Researcher: What is the target?

Modeller: A NinB family recombinase from Enterobacterales, possibly just one domain of it.

Researcher: Here are the target and the starting antibody Fv. Where is the site?

Target: MSMNKDGIRLHKSNFYAIGQQIQPMLESGDCYRLIIKPWKDKRSLSQNSLLWMWNSDVASAVNHHSESKLTEEDLHEFLKDMFCPAKPVTVLGETKMVKSTKLLDTEEMTFYLRRIEVWCAERGIKLRIPANSEYHSKGHDHV

Starting design: VH: EVQLQQSGPVLVKPGASVKISCKASGYTFTKHAIHWVRQSNGKSLEWIGRINPEDDSISYKHNFKDKASLTVDKSSSTAYMELHSLTSEDSAVYYCARGKYEYWGQGTTLTVSS VL: QAVVTQESALTTSPGETVTLTCRSSTGAINRVNSANWVQEKPDHLFTGLIAGNTNRVPGVPARFSGSLIGDKAALTITGAQTEDEAIYFCALNQIIIIVFGGGTKLTVL

The predicted pose of the binder on its target:
Amino acid sequence: MSMNKDGIRLHKSNFYAIGQQIQPMLESGDCYRLIIKPWKDKRSLSQNSLLWMWNSDVASAVNHHSESKLTEEDLHEFLKDMFCPAKPVTVLGETKMVKSTKLLDTEEMTFYLRRIEVWCAERGIKLRIPANSEYHSKGHDHV
Amino acid sequence: EVQLQQSGPVLVKPGASVKISCKASGYTFTKHAIHWVRQSNGKSLEWIGRINPEDDSISYKHNFKDKASLTVDKSSSTAYMELHSLTSEDSAVYYCARGKYEYWGQGTTLTVSS
Amino acid sequence: QAVVTQESALTTSPGETVTLTCRSSTGAINRVNSANWVQEKPDHLFTGLIAGNTNRVPGVPARFSGSLIGDKAALTITGAQTEDEAIYFCALNQIIIIVFGGGTKLTVL
């Protein structure tokens, strides 16, 4: 099981369970660096949360324009087809080019979100940018 | 019965402006957008823009952004399209249509003649 | 901007099944880039037939149906009638803009 990129919330209630996750790693004889920091609640939206908020915003705009009943999932597939880079994925010895936002790293996801933002701005589609979001648009910051 | 009744034919000189009306009946005017479309030489249709009477939101095709101005009058259930700086290339039949193109006006013939 | 392509003309006979197609130059027609089908009869009489690829407009005869076939939208008339002789336009939703095809002239002999 992969370790969580954002770390694991350590508390006396889960200390033993965390120890059980670490134990197999140590039995190989490898050494590791363990970093423990005070836990601080984060209230910012992740890139994935912002992605889904924007899928919803675009769906609302299209539904308003064409009087349709599209879902955020419909727009997710549409925007992926348009802007998501295809990556090779090998399954059972066969390699296919796949467009999936789950395959994007942080920098690639930022670029994907910027393409959506520019595309929406060109069409007058308003996207929500919550106050607690770490997302920044270069169009908003320029003089 | 849903009906969209447009204003009559218009003959104008180049440079003029014209305002075409589209009076809706048979449904709740604020619940559906009105689209404007033109047909030149009886051939392909060209989308101009749309207006939502609920909140007055408007979208234009890029090449019509400075050519057309869309408005509505909720009290009379009437949509309007004003066309500006007319040239002979604007001569066409202009239609209003309800949001999903299910109901259309009868068309307004615009002739721009020098 | 997409180019929307339709057959220029088709000929059928009363009682036959005919299918008209609509293709987008920019990719597959789908739930988001959906097609609406519109009929033009003489004297500029326009009426809607199908919305959102498949949804028959109320009052439209059941012989008209819309579907997706591969990357294309399709309008099928099952049991064509002489009054179905008309021009049929595909209106493609390209998000907040609409692109019309050139229309298909259907002749019913």

Modeller: It is mostly helical, with a polar stretch from H64 to E67, an acidic D74, and hydrophobic residues including V62, L70, L75, F78, W119 and I125. Binder residues carry VH or VL, numbered sequentially along each chain; the rest are the target's. All structures and binding changes here are computed, with no measurement to confirm them.

Researcher: Does the first step, VH N52H, reduce affinity?

Modeller: No, it is predicted to raise it. This CDR-H2 position loses its hydrogen bond to H64 but still rests against it, and VH E54 and D55 now touch H64 too. The ring may seat the loop better, although VH K100 loses a hydrogen bond to the E67 backbone. The mutation carries forward.

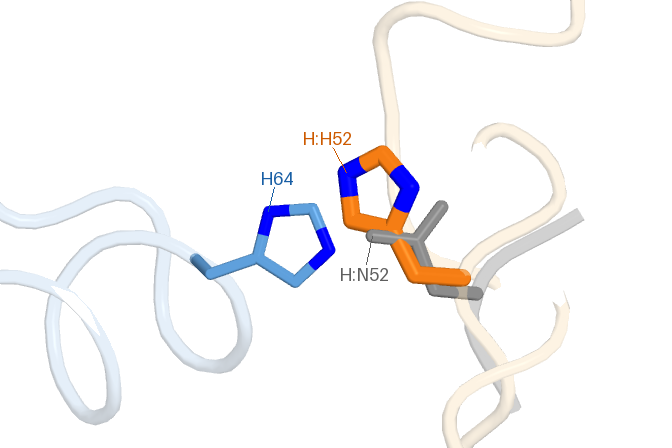
VH N52H beside target H64, with the old side chain gray, the new one orange and target residues blue. Each close-up shows one of several predicted models, with close polar atoms joined by dashes; only those that persist from model to model count as bonds in the text.

Researcher: Do VH H32Y and G99S improve complementarity?

Modeller: No, predicted binding worsens against the best design so far. VH S99 in CDR-H3 gains a hydrogen bond to E67, but VH Y32 in CDR-H1 loses the one histidine made, and VH K100 loses its packing there. The trade may suit the glutamate less well. Neither stays.

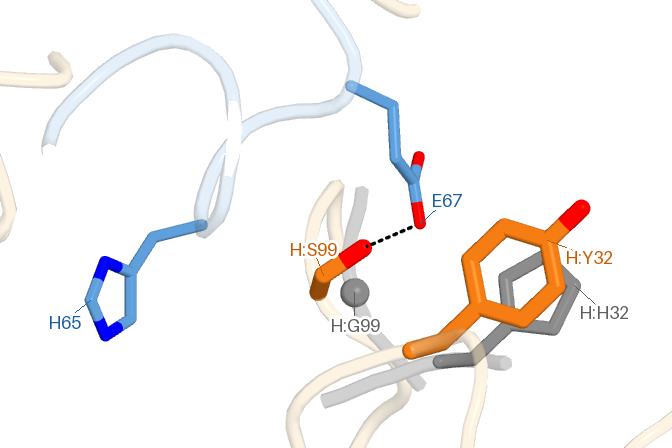
VH H32Y and G99S with target H65 and E67, the old binder overlaid on the new pose.

Researcher: Does VL R31E raise, lower or preserve binding?

Modeller: It lowers predicted binding sharply. The CDR-L1 arginine forms a salt bridge with D74; with glutamate, the complex has no reliable placement. Two facing negative charges probably repel, so arginine stays.

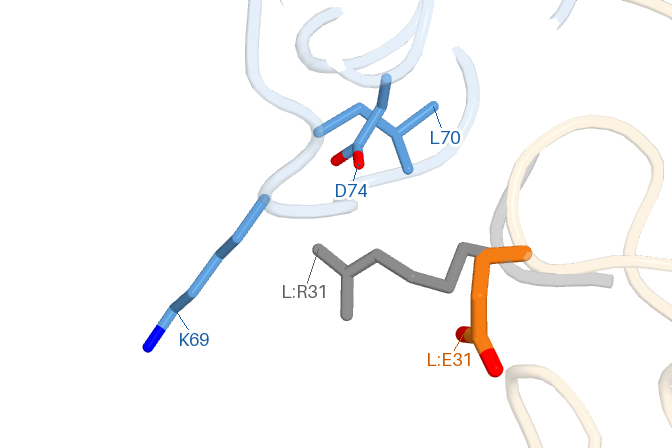
VL R31E near target K69, L70 and D74.

Researcher: Do VH E102Y and VL I95T reduce affinity?

Modeller: No, predicted affinity is about the same. Tyrosine removes a negative charge near E67 but makes no stable contact. In CDR-L3, the smaller threonine keeps V62 and W119 but loses F78, which VL N33 now touches. Gains and losses may cancel, and neither mutation is kept.

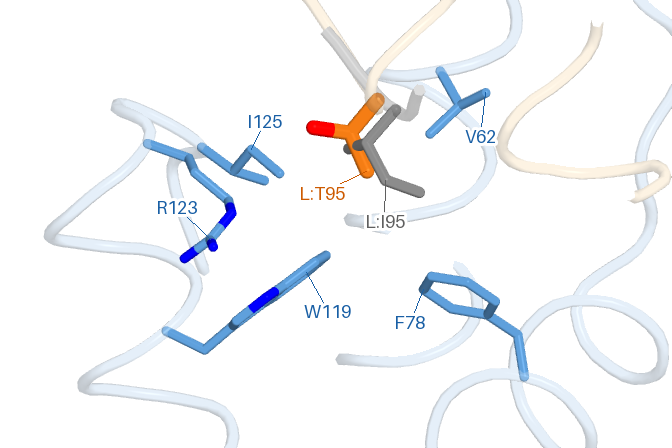
VL I95T among target V62, F78, W119, R123 and I125.

Researcher: Do VH R50V, S59G, G99R and E102Y improve the fit?

Modeller: No, predicted binding worsens. VH V50 still contacts H65, while VH G59 only grazes R123. VH R99 lies against S66 without pairing with E67, and VH Y102 again finds no steady partner. VL V32 also loses L75. No single cause stands out, and all are dropped.

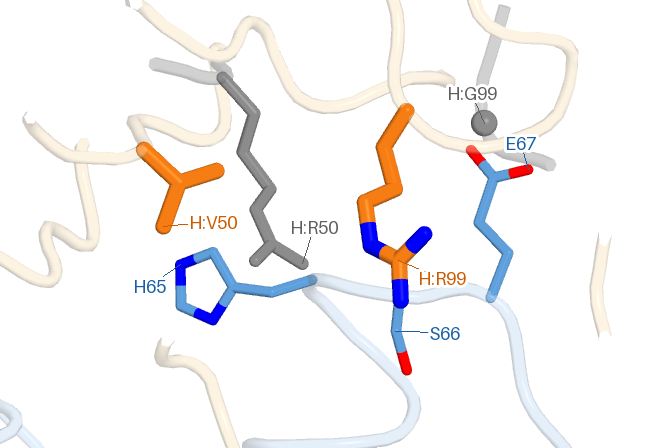
VH G99R and R50V near target H65, S66 and E67.

Researcher: What do VH K100R and VL I97T do to binding?

Modeller: They raise it in the predictions. Arginine lies against E67 as lysine did, keeping a positive charge by the acid. VL position 97, previously without a steady contact, gains a backbone hydrogen bond to H65. VL N93 also bonds to H65, and VH S57 to H64. This richer polar network may explain the gain, and both mutations carry forward.

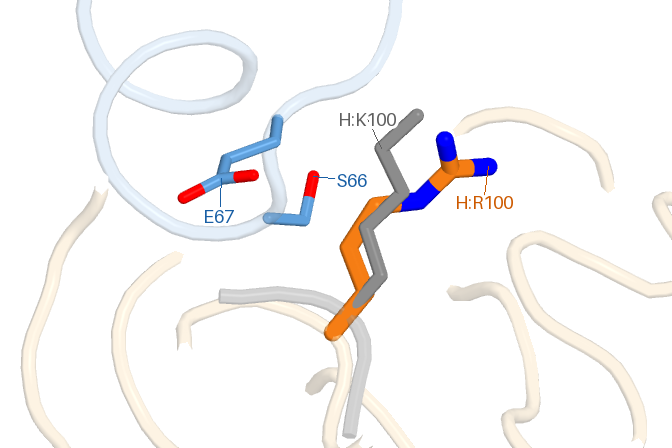
VH K100R beside target S66 and E67.

Researcher: Does VL R31K weaken binding?

Modeller: No, predicted binding barely changes. Lysine keeps both the D74 salt bridge and the L70 contact, though VL N93 loses its bond to H65. Either positive side chain seems to serve, and arginine remains for now.

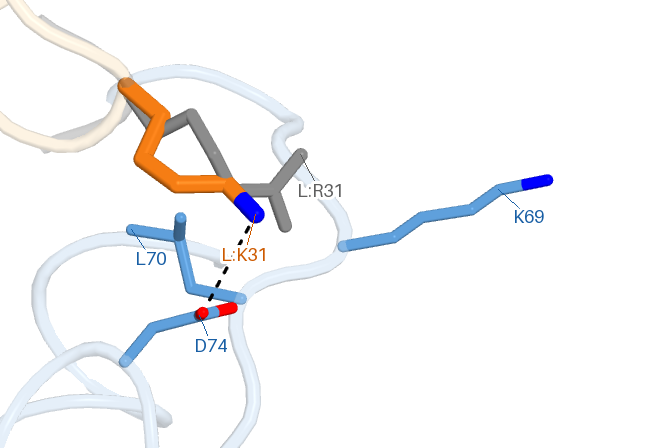
VL R31K near target K69, L70 and D74.

Researcher: Do VH D55S and R100W, with VL R31L and I95L, improve complementarity?

Modeller: No, predicted binding is far worse, and the set is rejected. The old residues bond to H64, lie against E67, pair with D74 and cover F78 and W119, respectively. The new complex is too uncertain to read contacts from. Removing positive charges beside both target acids is a plausible cause, but nothing isolates it.

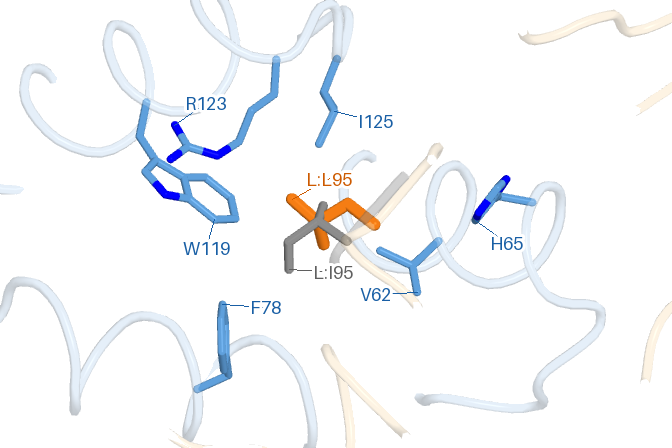
VL I95L among target V62, H65, F78, W119, R123 and I125.

Researcher: Do VH G99L and VL I95L raise, lower or preserve binding?

Modeller: They lower predicted binding greatly. VL L95 keeps F78 and W119 and adds V62. VH L99 presses against H65, S66 and E67, where glycine hardly reached the target, while VH A33 loses its backbone bond to E67 and VH R100 its contact there. Crowding is plausible, though VL L95 may share the blame. Both are dropped.

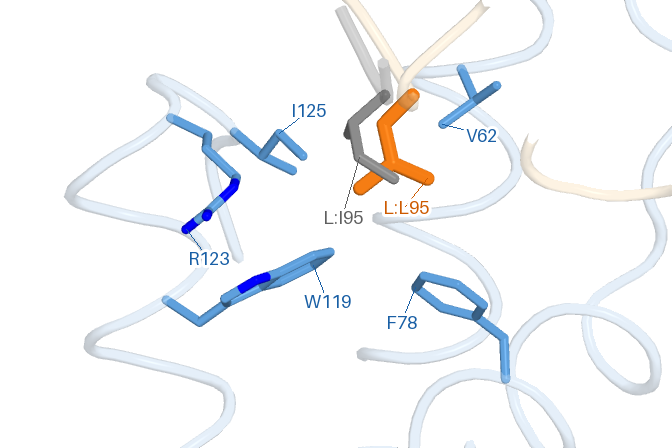
VL I95L among target V62, F78, W119, R123 and I125.

Researcher: Do VL I95H, I96T and T97L reduce affinity?

Modeller: Yes, the predicted drop is large. VL H95 keeps the aromatic contacts and reaches R123, but puts a polar ring on a hydrophobic surface. VL T96 touches I125, giving up A61 and both its packing and backbone bond with H65. VL L97 retains its own backbone bond. A less hydrophobic loop tip probably fits poorly, and none is kept.

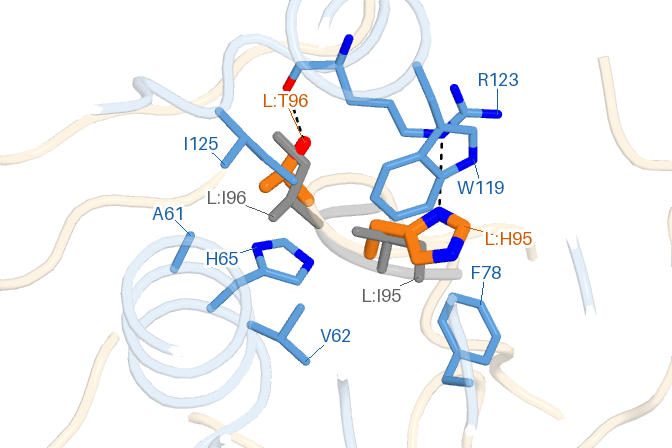
VL I95H and I96T among target A61, V62, H65, F78, W119, R123 and I125.

Researcher: Do VL R31K, N93H and T97P improve the fit?

Modeller: No, predicted binding worsens. Lysine keeps the D74 salt bridge, and histidine still touches S66, now bonding to H65 through its backbone. But VL positions 96 and 97 both lose their backbone bonds to H65. Proline lacks an amide hydrogen and restricts the loop, making it a likely suspect. The set is discarded.

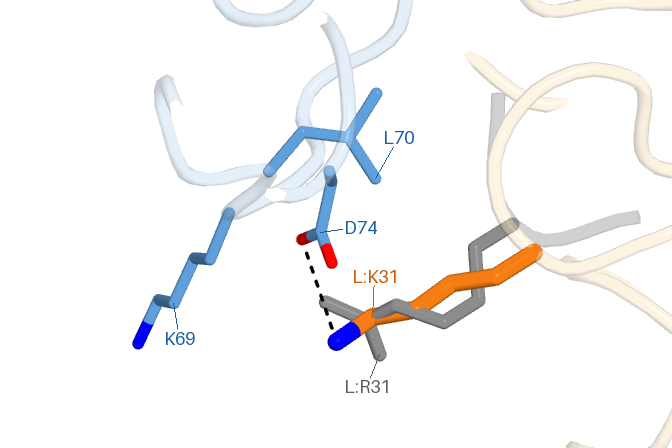
VL R31K near target K69, L70 and D74.

Researcher: How do VL R31K, N33K and N93H affect binding?

Modeller: They raise predicted binding. VL K31 holds D74, VL K33 rests on F78, which asparagine only brushed, and VL I95 reaches R123. VL H93 keeps S66, although it and VL T97 lose their bonds to H65. Lysine's long chain may cover the aromatic ring better. That fits the contrast with the previous step, but so does the absence of proline. All three carry forward.

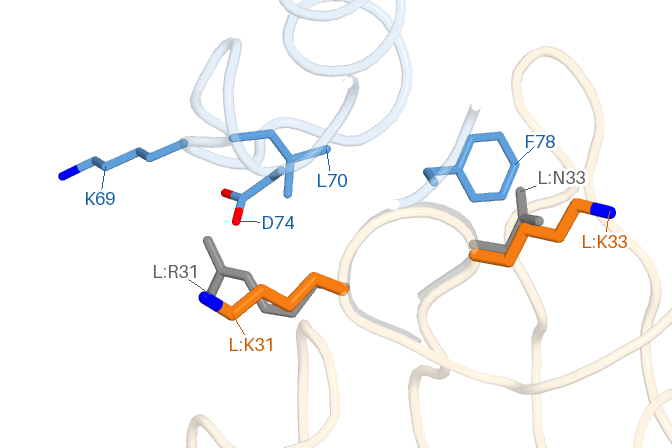
VL R31K and N33K near target K69, L70, D74 and F78.

Researcher: Does VH A33G, with VL Q94D, I96M and I98V, reduce affinity?

Modeller: No, predicted affinity rises. VH G33 keeps the backbone bond to E67, VL position 94 still has no stable contact, and VL V98 draws back from H65. VL M96 trades R123 for A61, H65 and I125, retaining its backbone bond to H65. Flexible methionine may fill that space better, though its share cannot be separated. All four are kept.

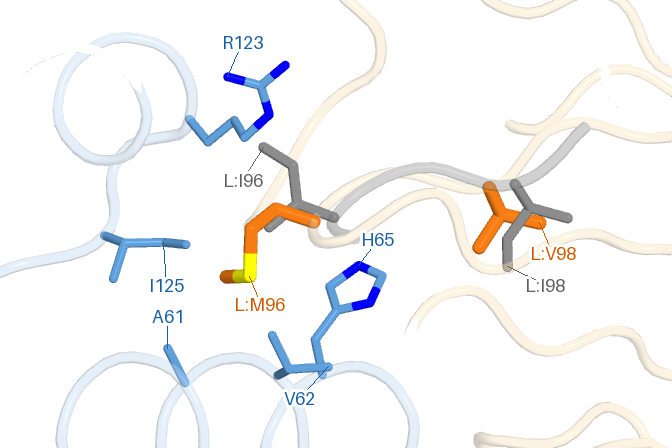
VL I96M and I98V near target A61, V62, H65, R123 and I125.

Researcher: Does VH K31D improve complementarity?

Modeller: No, predicted binding is essentially unchanged. Both residues only skim E67, so this CDR-H1 position is probably too peripheral for its charge to matter. Lysine stays.

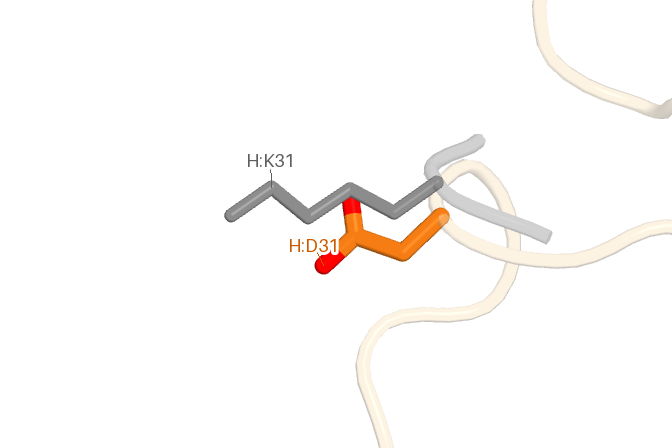
VH K31D, with no target residue near enough to draw.

Researcher: Do VH G33N, D55T and R100H raise, lower or preserve binding?

Modeller: They roughly preserve predicted binding. VH N33 adds hydrogen bonds to E67 and the H64 and H65 backbone, VH H100 bonds to the S66 and E67 backbone, and VH T55 keeps the bond to H64, while VH S57 loses its own. The extra bonds may only repay the cost of displacing water and losing arginine's charge. None is adopted.

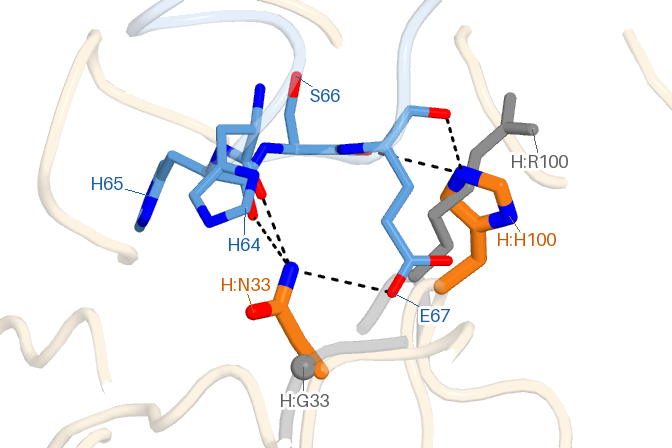
VH G33N and R100H near target H64, H65, S66 and E67.

Researcher: Which design is best overall?

Modeller: The one with VH A33G, N52H and K100R, and VL R31K, N33K, N93H, Q94D, I96M, I97T and I98V. It is predicted to bind far better than the start, with a confidently modelled interface.

Final design: VH: EVQLQQSGPVLVKPGASVKISCKASGYTFTKHGIHWVRQSNGKSLEWIGRIHPEDDSISYKHNFKDKASLTVDKSSSTAYMELHSLTSEDSAVYYCARGRYEYWGQGTTLTVSS VL: QAVVTQESALTTSPGETVTLTCRSSTGAINKVKSANWVQEKPDHLFTGLIAGNTNRVPGVPARFSGSLIGDKAALTITGAQTEDEAIYFCALHDIMTVVFGGGTKLTVL

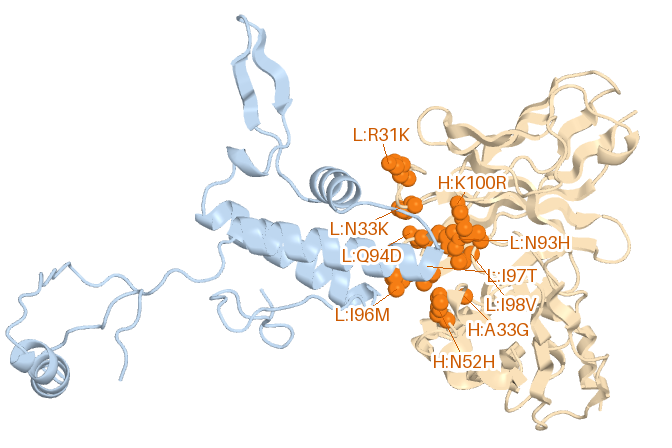
The final complex, target pale blue and binder pale orange, with side chains changed from the start as orange spheres.

Researcher: What does this target want from a binder?

Modeller: The predictions favor arginine or lysine at VL 31, facing D74. Around E67 they favor VH H32, a backbone bond from VH 33 and VH R100; around H64, VH H52 with polar partners at VH 55 and 57. The hydrophobic surface suits VL V32 on L70, L75 and F78, VL K33 on F78, VL I95 on F78 and W119, and VL M96 on A61, H65 and I125.

They clearly disfavor an acid at VL 31. More tentatively, since these come in combinations, they disfavor replacing VH G99, leucine or histidine at VL 95, threonine at VL 96 and proline at VL 97. Extra hydrogen bonds alone do not ensure a predicted gain.